Q: How can an antibody grip a surface of strands and loops where lysines, acidic residues and hydrophobic side chains lie close together? That is the problem at this site on the ATP synthase epsilon chain of Mycoplasmoides gallisepticum.

Target: MVKLKVLSPNGTLFDEKIEMVIVKGAEGYAGFMRNTQPSIFAINNSVGYITYPDKTKKSVVIENATLYCNKDLIKIFALDFVIADNLSYDEIMKRKKDLESKIKDTTDTKELIRLQHALDIELLKLKEAK

Starting antibody Fv: VH: EVQLVQSGAEVKKPGSSVKVSCKASGYTFTDYDIHWVRQAPGQGLEWIGEIVTALGLANYNQKFKDRATLTVDKSTSTAYMELSSLRSEDTAVYYCARLLMGAGIMELFDIWGQGTLVTVSS VL: DIQMTQSPSSVSASVGDRVTITCKASQGIRTDVAWYQQKPGKSPKLLIYAAGNRMSGVPSRFSDSGSGTDFTLTISSLQPEDFATYFCQQGYRDPLTFGGGTKVEIK

Co-folded model of the target and the binder:
Amino acid sequence: MVKLKVLSPNGTLFDEKIEMVIVKGAEGYAGFMRNTQPSIFAINNSVGYITYPDKTKKSVVIENATLYCNKDLIKIFALDFVIADNLSYDEIMKRKKDLESKIKDTTDTKELIRLQHALDIELLKLKEAK
Amino acid sequence: EVQLVQSGAEVKKPGSSVKVSCKASGYTFTDYDIHWVRQAPGQGLEWIGEIVTALGLANYNQKFKDRATLTVDKSTSTAYMELSSLRSEDTAVYYCARLLMGAGIMELFDIWGQGTLVTVSS
Amino acid sequence: DIQMTQSPSSVSASVGDRVTITCKASQGIRTDVAWYQQKPGKSPKLLIYAAGNRMSGVPSRFSDSGSGTDFTLTISSLQPEDFATYFCQQGYRDPLTFGGGTKVEIK
């Protein structure tokens, strides 16, 4: 078992015991568990997976994160980290529609890139919501 | 020998800021997270926050989130805690502490600095 | 937040006495408790954690027990160097929290 702490600018998002977390970086997926060599790993916007001590497996949507692993403790610094069971289909659809409308109306290149990034996150969440 | 050596005592006026240093020696600084804990006179211990020394990324107790800033300088193996908008109730001994690695999944501290008394008075 | 309620706040004891200090957590935290000793003017010193993990150099007269919400630190035969304040700390979940302390004094 290993402790996973997921930290954000707004505080701790997750703080529980797990068997393994699988995350996706630029070069593909990597798994982190007890006694993983000290590592720093950049996590893209992606779906990760948590295996709990009872072997239950849950997917998680991760927004722009860095993983730090040292022996028995894994820390992920993320903008967002949401377990699929906690996703609200209705809230995702509402945000998705709002973002699509804003993208359609936006002429600023920087804002369009930001909005498209936000939409990509909602689409990841939508796939994981049931 | 593993130790954490902190900067000296400080006397501050309300509304000012204080920055406490914590220099590590005897081990690889970036292998261990540093936590900060304070102890008001005659009171218990209160956790302020933590910093991943390898990344320079910090996490705070919500009570201190808007006033505390944790940083590191890897080249000098030194951690810093800055507390702003000081009030009289911030009078305390401030400790840096090293996270015990290999203690399984709980968080606890094996090495403590000697403490830095910060006194806030008008 | 997880509150750690420590009792007693102080105890007067003689050398050779058995001293028991308790901490109660406001929710289940498994065995994720650490115990610290603090002498006047000194920083805390980690003694023992997670039920039976005694730090190197800590005498065998110090023991801990408990799981869930109720935890104890026991000093089986108090020695002169054991007069100090003792704190429990939960390491289970942020924010990390400490008990209020127990001052062990000479009778």
């Amino acid at each position: 078992m290993v402790k996973l702490k997921v930290l954000s600018p707004n505080g701790t998002l997750f703080d529980e015991k797990i068997e393994m977390v699988i995350v996706k970086g630029a070069e593909g997926y990597a798994g982190f568990m007890r006694n993983t060599q000290p590592s720093i790993f950049a996590i893209n916007n992606s779906v990760g997976y948590i295996t709990y001590p009872d072997k239950t497996k849950k997917s998680v949507v991760i927004e722009n994160a860095t993983l730090y692993c040292n022996k028995d403790l894994i820390k992920i610094f993320a903008l967002d980290f949401v377990i699929a069971d906690n996703l609200s289909y209705d809230e995702i659809m509402k945000r998705k529609k709002d973002l699509e409308s804003k993208i359609k109306d936006t002429t600023d290149t920087k804002e369009l890139i930001r909005l498209q990034h936000a939409l990509d996150i909602e689409l990841l969440k939508l796939k994981e919501a049931k | 020998e593993v130790q954490l050596v902190q900067s000296g005592a400080e006397v501050k006026k309300p509304g000012s800021s204080v920055k406490v240093s914590c220099k590590a020696s005897g081990y690889t600084f970036t292998d261990y997270d540093i936590h900060w804990v304070r102890q008001a006179p005659g009171q218990g211990l209160e956790w302020i926050g933590e910093i991943v020394t390898a990344l320079g990324l910090a996490n705070y107790n919500q009570k201190f989130k808007d006033r505390a800033t944790l940083t590191v300088d890897k080249s000098t193996s030194t951690a810093y805690m800055e507390l702003s908008s000081l009030r009289s109730e911030d009078t305390a001994v401030y400790y840096c502490a090293r996270l015990l690695m290999g203690a399984g999944i709980m968080e606890l501290f094996d090495i403590w600095g000697q403490g830095t008394l910060v006194t806030v008075s008008s | 937040d997880i509150q750690m309620t420590q009792s007693p706040s102080s105890v007067s004891a003689s050398v050779g006495d058995r001293v028991t200090i308790t901490c109660k957590a406001s929710q289940g935290i498994r065995t994720d408790v650490a115990w610290y000793q603090q002498k006047p003017g000194k920083s805390p010193k980690l003694l023992i954690y997670a039920a039976g993990n005694r730090m190197s150099g800590v005498p065998s007269r110090f023991s801990d027990s408990g799981s869930g919400t109720d935890f104890t630190l026991t000093i089986s035969s108090l020695q002169p160097e054991d007069f100090a304040t003792y704190f429990c700390q939960q390491g289970y979940r942020d924010p990390l929290t400490f008990g209020g302390g127990t001052k062990v004094e000479i009778k």

A: It has to pair the charges it buries while covering nonpolar surface. All structures and outcomes here are computed rather than measured, so read any effect on binding as a prediction. H: and L: mark the antibody's heavy and light chains, each numbered sequentially; unprefixed residues belong to the target.

Q: What does H:Leu57→Trp do in CDR-H2?

A: It ranks better and is kept. Leucine touches only Phe77, whereas tryptophan also reaches Thr66, Tyr68 and Ile76. The broad ring probably helps by covering more of these strands.

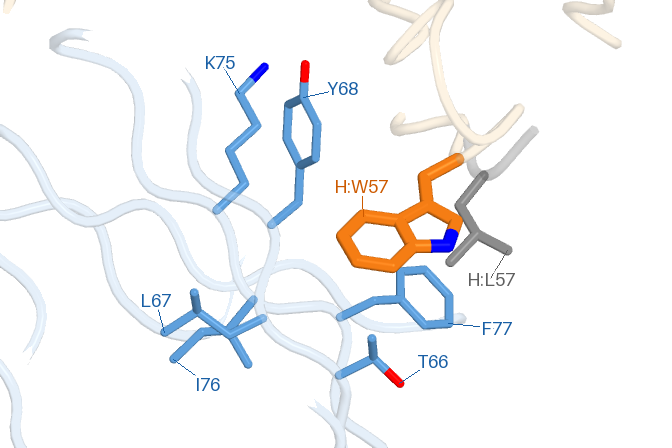
H:Leu57→Trp near Thr66, Tyr68, Ile76 and Phe77, with the old side chain gray, the new one orange and target residues blue. Dashes in these pictures mark polar contacts in a single prediction; the description keeps to bonds found in a majority of the models.

Q: And H:Gly104→Asp + H:Ile105→Tyr in CDR-H3?

A: The pair ranks level with the best design so far and is dropped. Aspartate forms a salt bridge with Arg34, and tyrosine adds Met1 to the Val2 and Lys17 contacts. Losses elsewhere, including H:Gln62's hydrogen bond to Asn10, may offset these gains.

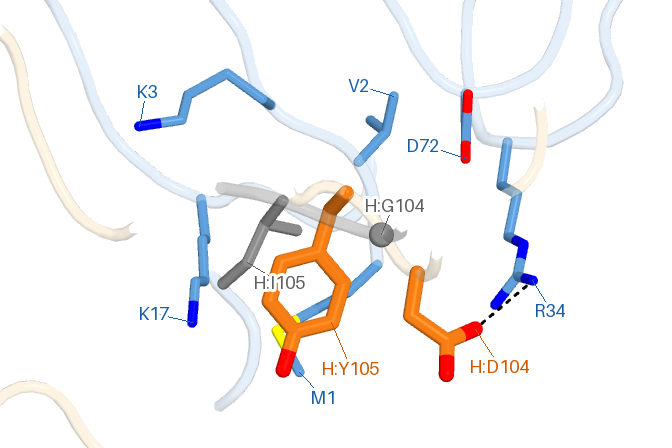
H:Gly104→Asp + H:Ile105→Tyr beside Met1, Val2, Lys17 and Arg34.

Q: What about H:Ile105→Ala alone?

A: That ranks better and carries forward. Alanine still meets Val2 and Lys17, adds Lys3 and makes a backbone hydrogen bond to Asp72. The H:Gly104 backbone also bonds to Lys17, suggesting that the loop settles closer.

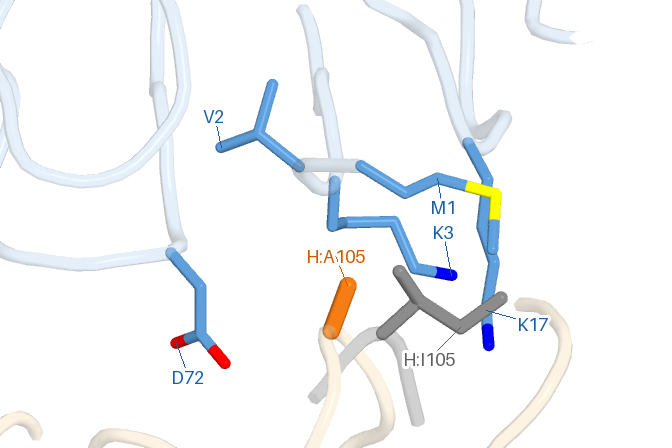
H:Ile105→Ala among Val2, Lys3, Lys17 and Asp72.

Q: How does H:Leu55→Arg fare in CDR-H2?

A: The ranking hardly moves, so leucine stays. Arginine keeps Tyr68 and adds Ile40, but its charge finds no salt bridge, and CDR-H3 loses contacts with Lys17.

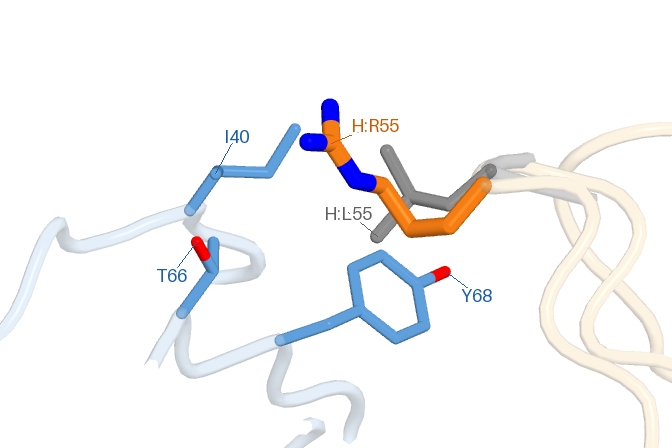
H:Leu55→Arg near Ile40, Thr66 and Tyr68.

Q: What comes of H:Trp57→Leu + H:Gly104→Leu?

A: It ranks about the same and is set aside. H:57 retreats to Phe77, which H:Val52 and H:Leu55 now also touch, perhaps compensating for the missing ring. H:Leu104 preserves glycine's backbone bonds to Lys17 and Asp72.

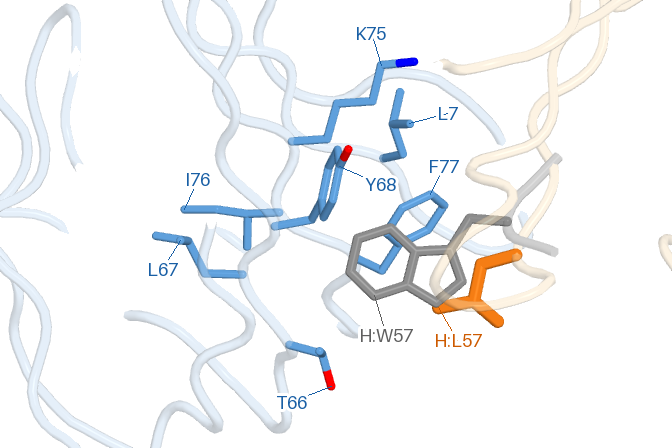
H:Trp57→Leu beside Tyr68, Lys75 and Phe77.

Q: And H:Val52→Ile in CDR-H2?

A: This ranks worse, and valine remains. Either side chain lies against Tyr68 and Lys75, but with isoleucine, H:Ala54 loses Tyr68 and H:Trp57 loses both. The extra carbon may crowd its neighbors off the surface.

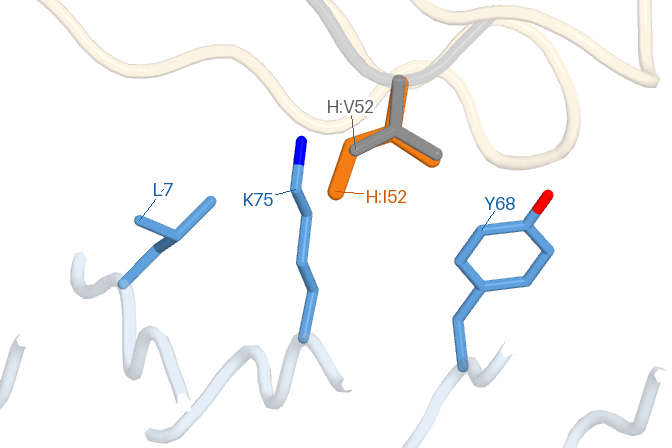
H:Val52→Ile next to Tyr68 and Lys75.

Q: What about H:Trp57→Ile + L:Arg30→Glu, which brings in CDR-L1?

A: They rank roughly even with the best design so far, and neither is kept. Where arginine only grazes Lys17, glutamate forms a salt bridge. Isoleucine retains just Phe77 from tryptophan's footprint, so gain and loss may cancel.

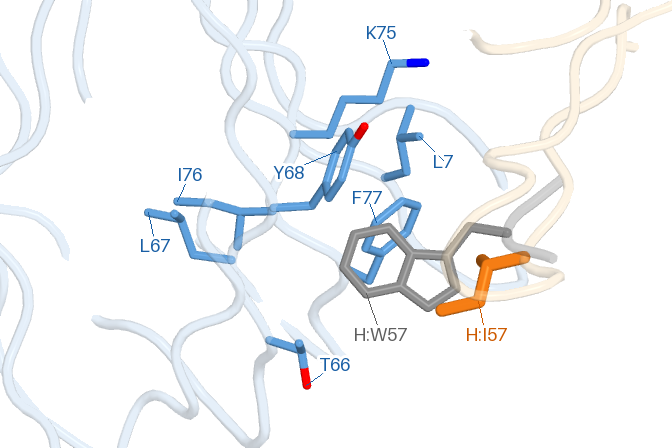
H:Trp57→Ile near Tyr68, Lys75 and Phe77.

Q: How does H:Ala105→Tyr compare?

A: It ranks about equal, leaving alanine in place. Tyrosine touches the same Val2, Lys3 and Lys17 but lacks the backbone bond to Asp72. Apparently neither small size nor that bond fully explains alanine's advantage over isoleucine.

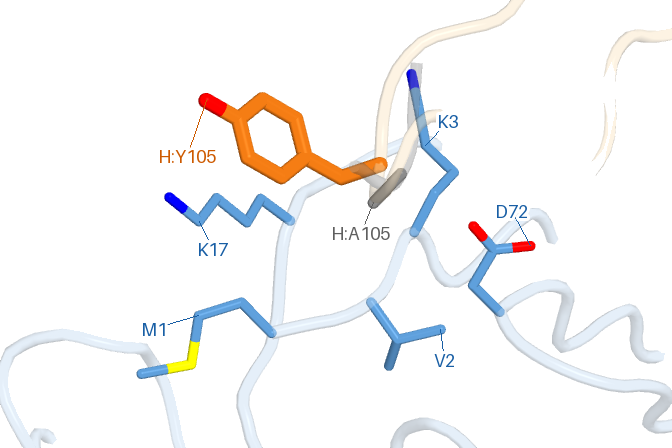
H:Ala105→Tyr among Val2, Lys3, Lys17 and Asp72.

Q: What happens with H:Trp57→Leu + H:Met101→Leu, spanning CDR-H2 and CDR-H3?

A: This trial ranks slightly better, and both swaps carry forward. H:Val52 and H:Leu55 again join H:Leu57 on Phe77. H:Leu101 keeps Asn70 but gives up methionine's contacts with Lys71 and Leu73, so the contacts offer no clear reason for the gain.

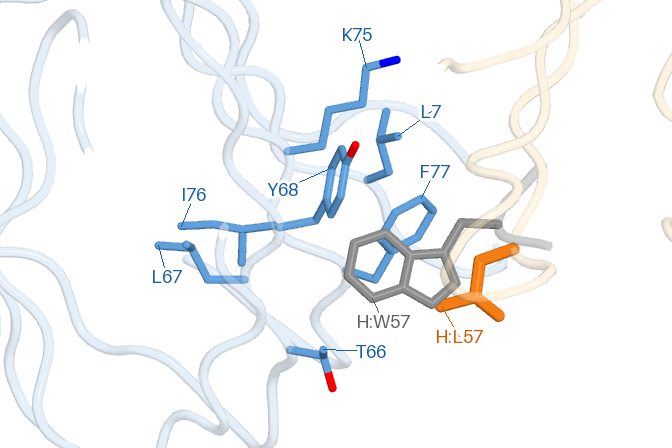
H:Trp57→Leu with Thr66, Tyr68, Lys75 and Phe77.

Q: And L:Asp94→Asn in CDR-L3?

A: The design ranks worse, so aspartate stays. Asparagine removes a like charge near Asp15 and hydrogen-bonds to Lys5 and Thr12, but forfeits the salt bridge with Lys5. That pairing seems worth more than relief from the repulsion.

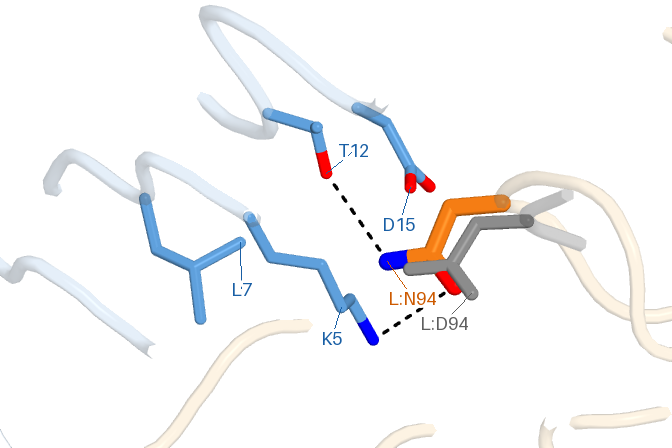
L:Asp94→Asn beside Lys5, Thr12 and Asp15.

Q: What does H:Gly102→Glu do in CDR-H3?

A: It leaves the rank essentially unchanged and is not adopted. The backbone bond to Asp72 persists, and glutamate rests against Lys71 without forming a salt bridge. Meanwhile H:Glu107 loses its bridge to Lys3.

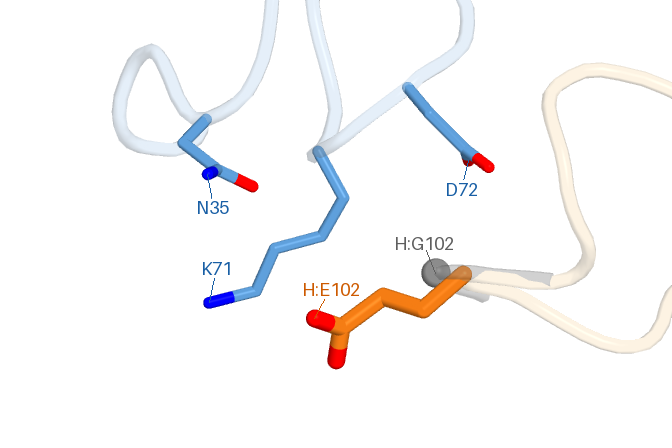
H:Gly102→Glu near Lys71 and Asp72.

Q: How about H:Ala54→Leu + H:Gly104→Leu, in CDR-H2 and CDR-H3?

A: Ranking slightly better, this becomes the best design so far. H:Leu54 extends from Tyr68 to Ile40, while H:Leu104 keeps the backbone bonds to Lys17 and Asp72. Added hydrophobic coverage is a plausible cause, though the trial cannot separate the swaps.

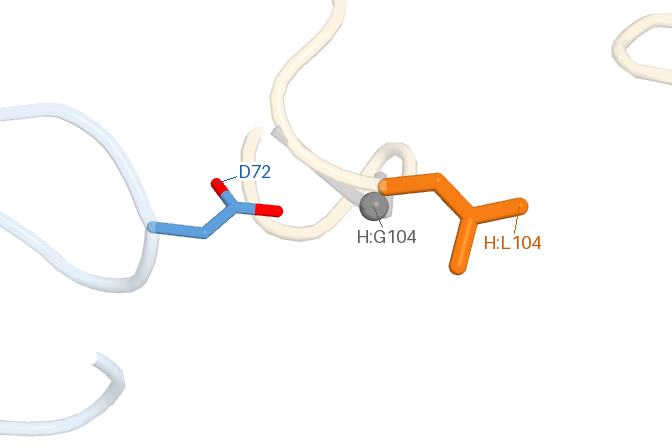
H:Gly104→Leu beside Asp72.

Q: What follows from H:Asp33→Val in CDR-H1?

A: It ranks far worse and is discarded. Valine still touches Lys75 but cannot replace aspartate's salt bridge. Covering a lysine while removing one of its counter-charges is probably costly.

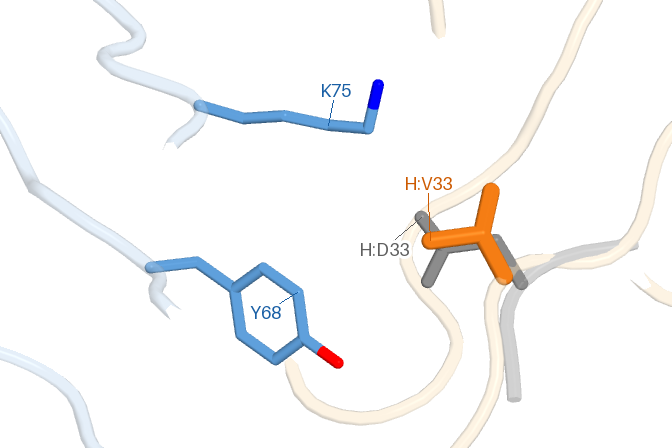
H:Asp33→Val next to Tyr68 and Lys75.

Q: And going back with H:Leu101→Met?

A: Methionine ranks slightly worse, so leucine is retained. Both touch Asn70 and Lys71 here, but with methionine H:Leu99 loses Leu73. Leucine's small edge may therefore come from how it positions the loop.

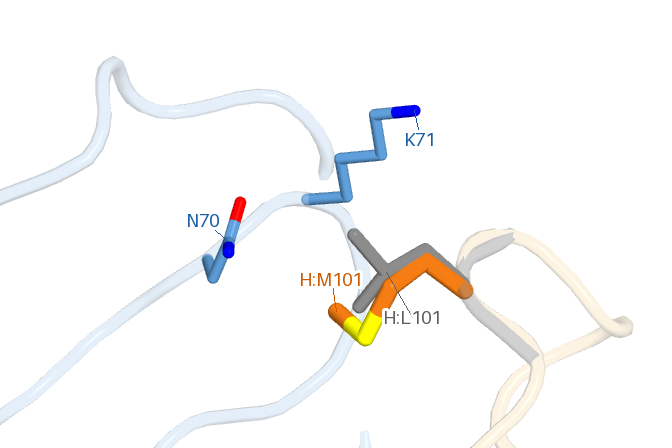
H:Leu101→Met beside Asn70 and Lys71.

Q: Where does H:Asp33→Asn + H:Leu55→Ile land?

A: It ranks worse, and neither swap survives. Asparagine only brushes Lys75, and isoleucine trades Tyr68 for Phe77. H:Glu107 picks up a bridge to Lys75 without rescuing the design. This fits a preference for charge at H:33, although H:Ile55 may contribute.

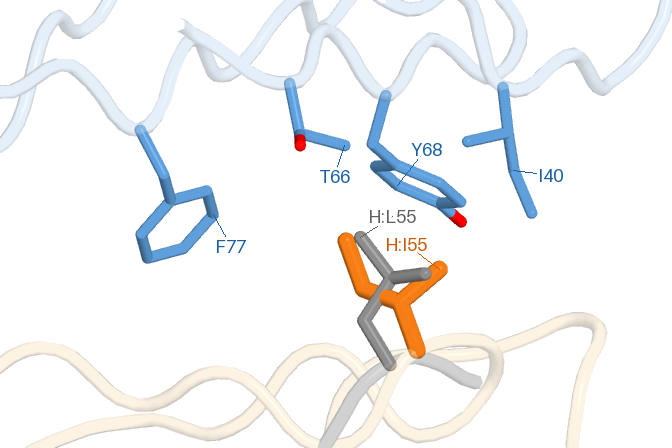
H:Leu55→Ile among Ile40, Tyr68 and Phe77.

Q: What about H:Leu99→Tyr + L:Asp32→Trp, in CDR-H3 and CDR-L1?

A: The combination ranks far worse and is rejected. Beforehand, H:Leu99 touches Leu73 and L:Asp32 pairs with Lys17. Afterward the antibody cannot be placed reliably, so its contacts are unknown. Added bulk, lost charge or both could be responsible.

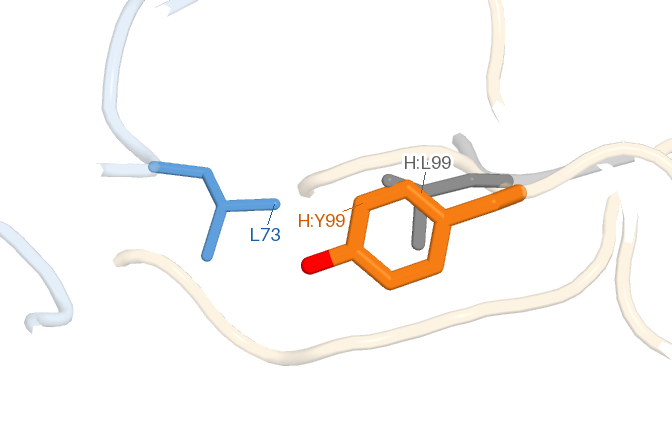
H:Leu99→Tyr with Leu73.

Q: And H:Leu54→Ala + H:Leu101→Ile?

A: They rank much the same, so both leucines stay. Alanine lets go of Ile40, and isoleucine keeps Lys71 but loses Asn70. The tie casts doubt on the importance of H:Leu54's reach to Ile40, unless isoleucine compensates.

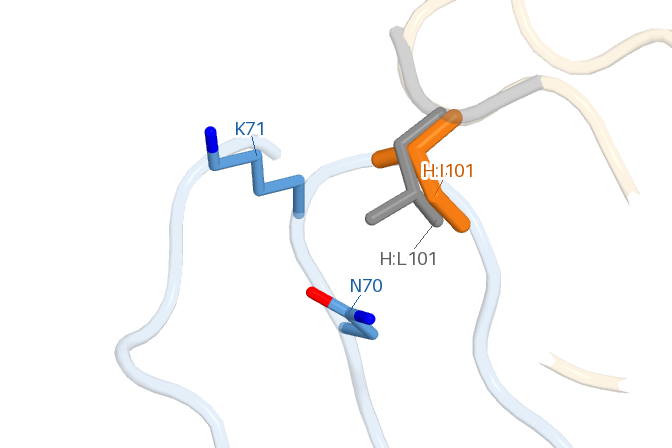
H:Leu101→Ile near Asn70 and Lys71.

Q: Which design is best overall?

A: The one carrying H:Ala54→Leu + H:Met101→Leu + H:Gly104→Leu + H:Ile105→Ala. It ranks far better than the start, and its interface is predicted with confidence.

Final design: VH: EVQLVQSGAEVKKPGSSVKVSCKASGYTFTDYDIHWVRQAPGQGLEWIGEIVTLLGLANYNQKFKDRATLTVDKSTSTAYMELSSLRSEDTAVYYCARLLLGALAMELFDIWGQGTLVTVSS VL: DIQMTQSPSSVSASVGDRVTITCKASQGIRTDVAWYQQKPGKSPKLLIYAAGNRMSGVPSRFSDSGSGTDFTLTISSLQPEDFATYFCQQGYRDPLTFGGGTKVEIK

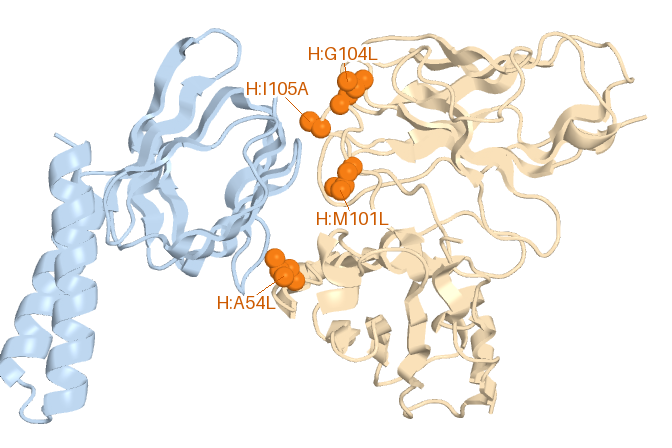
The final complex, with the target pale blue, the antibody pale orange and side chains that differ from the start as orange spheres.

Q: So what does this target want from a binder?

A: The predictions favor carboxylates paired with its lysines. The clearest cases are H:Asp33 with Lys75 and L:Asp94 with Lys5. H:Glu50 also bridges both lysines, H:Glu107 bridges Lys5 and L:Asp32 bridges Lys17, though no single swap tests these.

They also favor hydrophobic CDR-H2 side chains over Ile40, Tyr68 and Phe77: valine at H:52, with leucines at H:54, H:55 and H:57, where there is more latitude and tryptophan also suits H:57. In CDR-H3, they favor leucine slightly over methionine at H:101 and alanine over isoleucine at H:105, in a loop whose backbone bonds to Asp72 and Lys17.

They argue against neutralizing H:33 or L:94, enlarging H:52 to isoleucine, or putting large aromatics at H:99 and L:32 together. Extra contacts alone do not reliably improve predicted binding.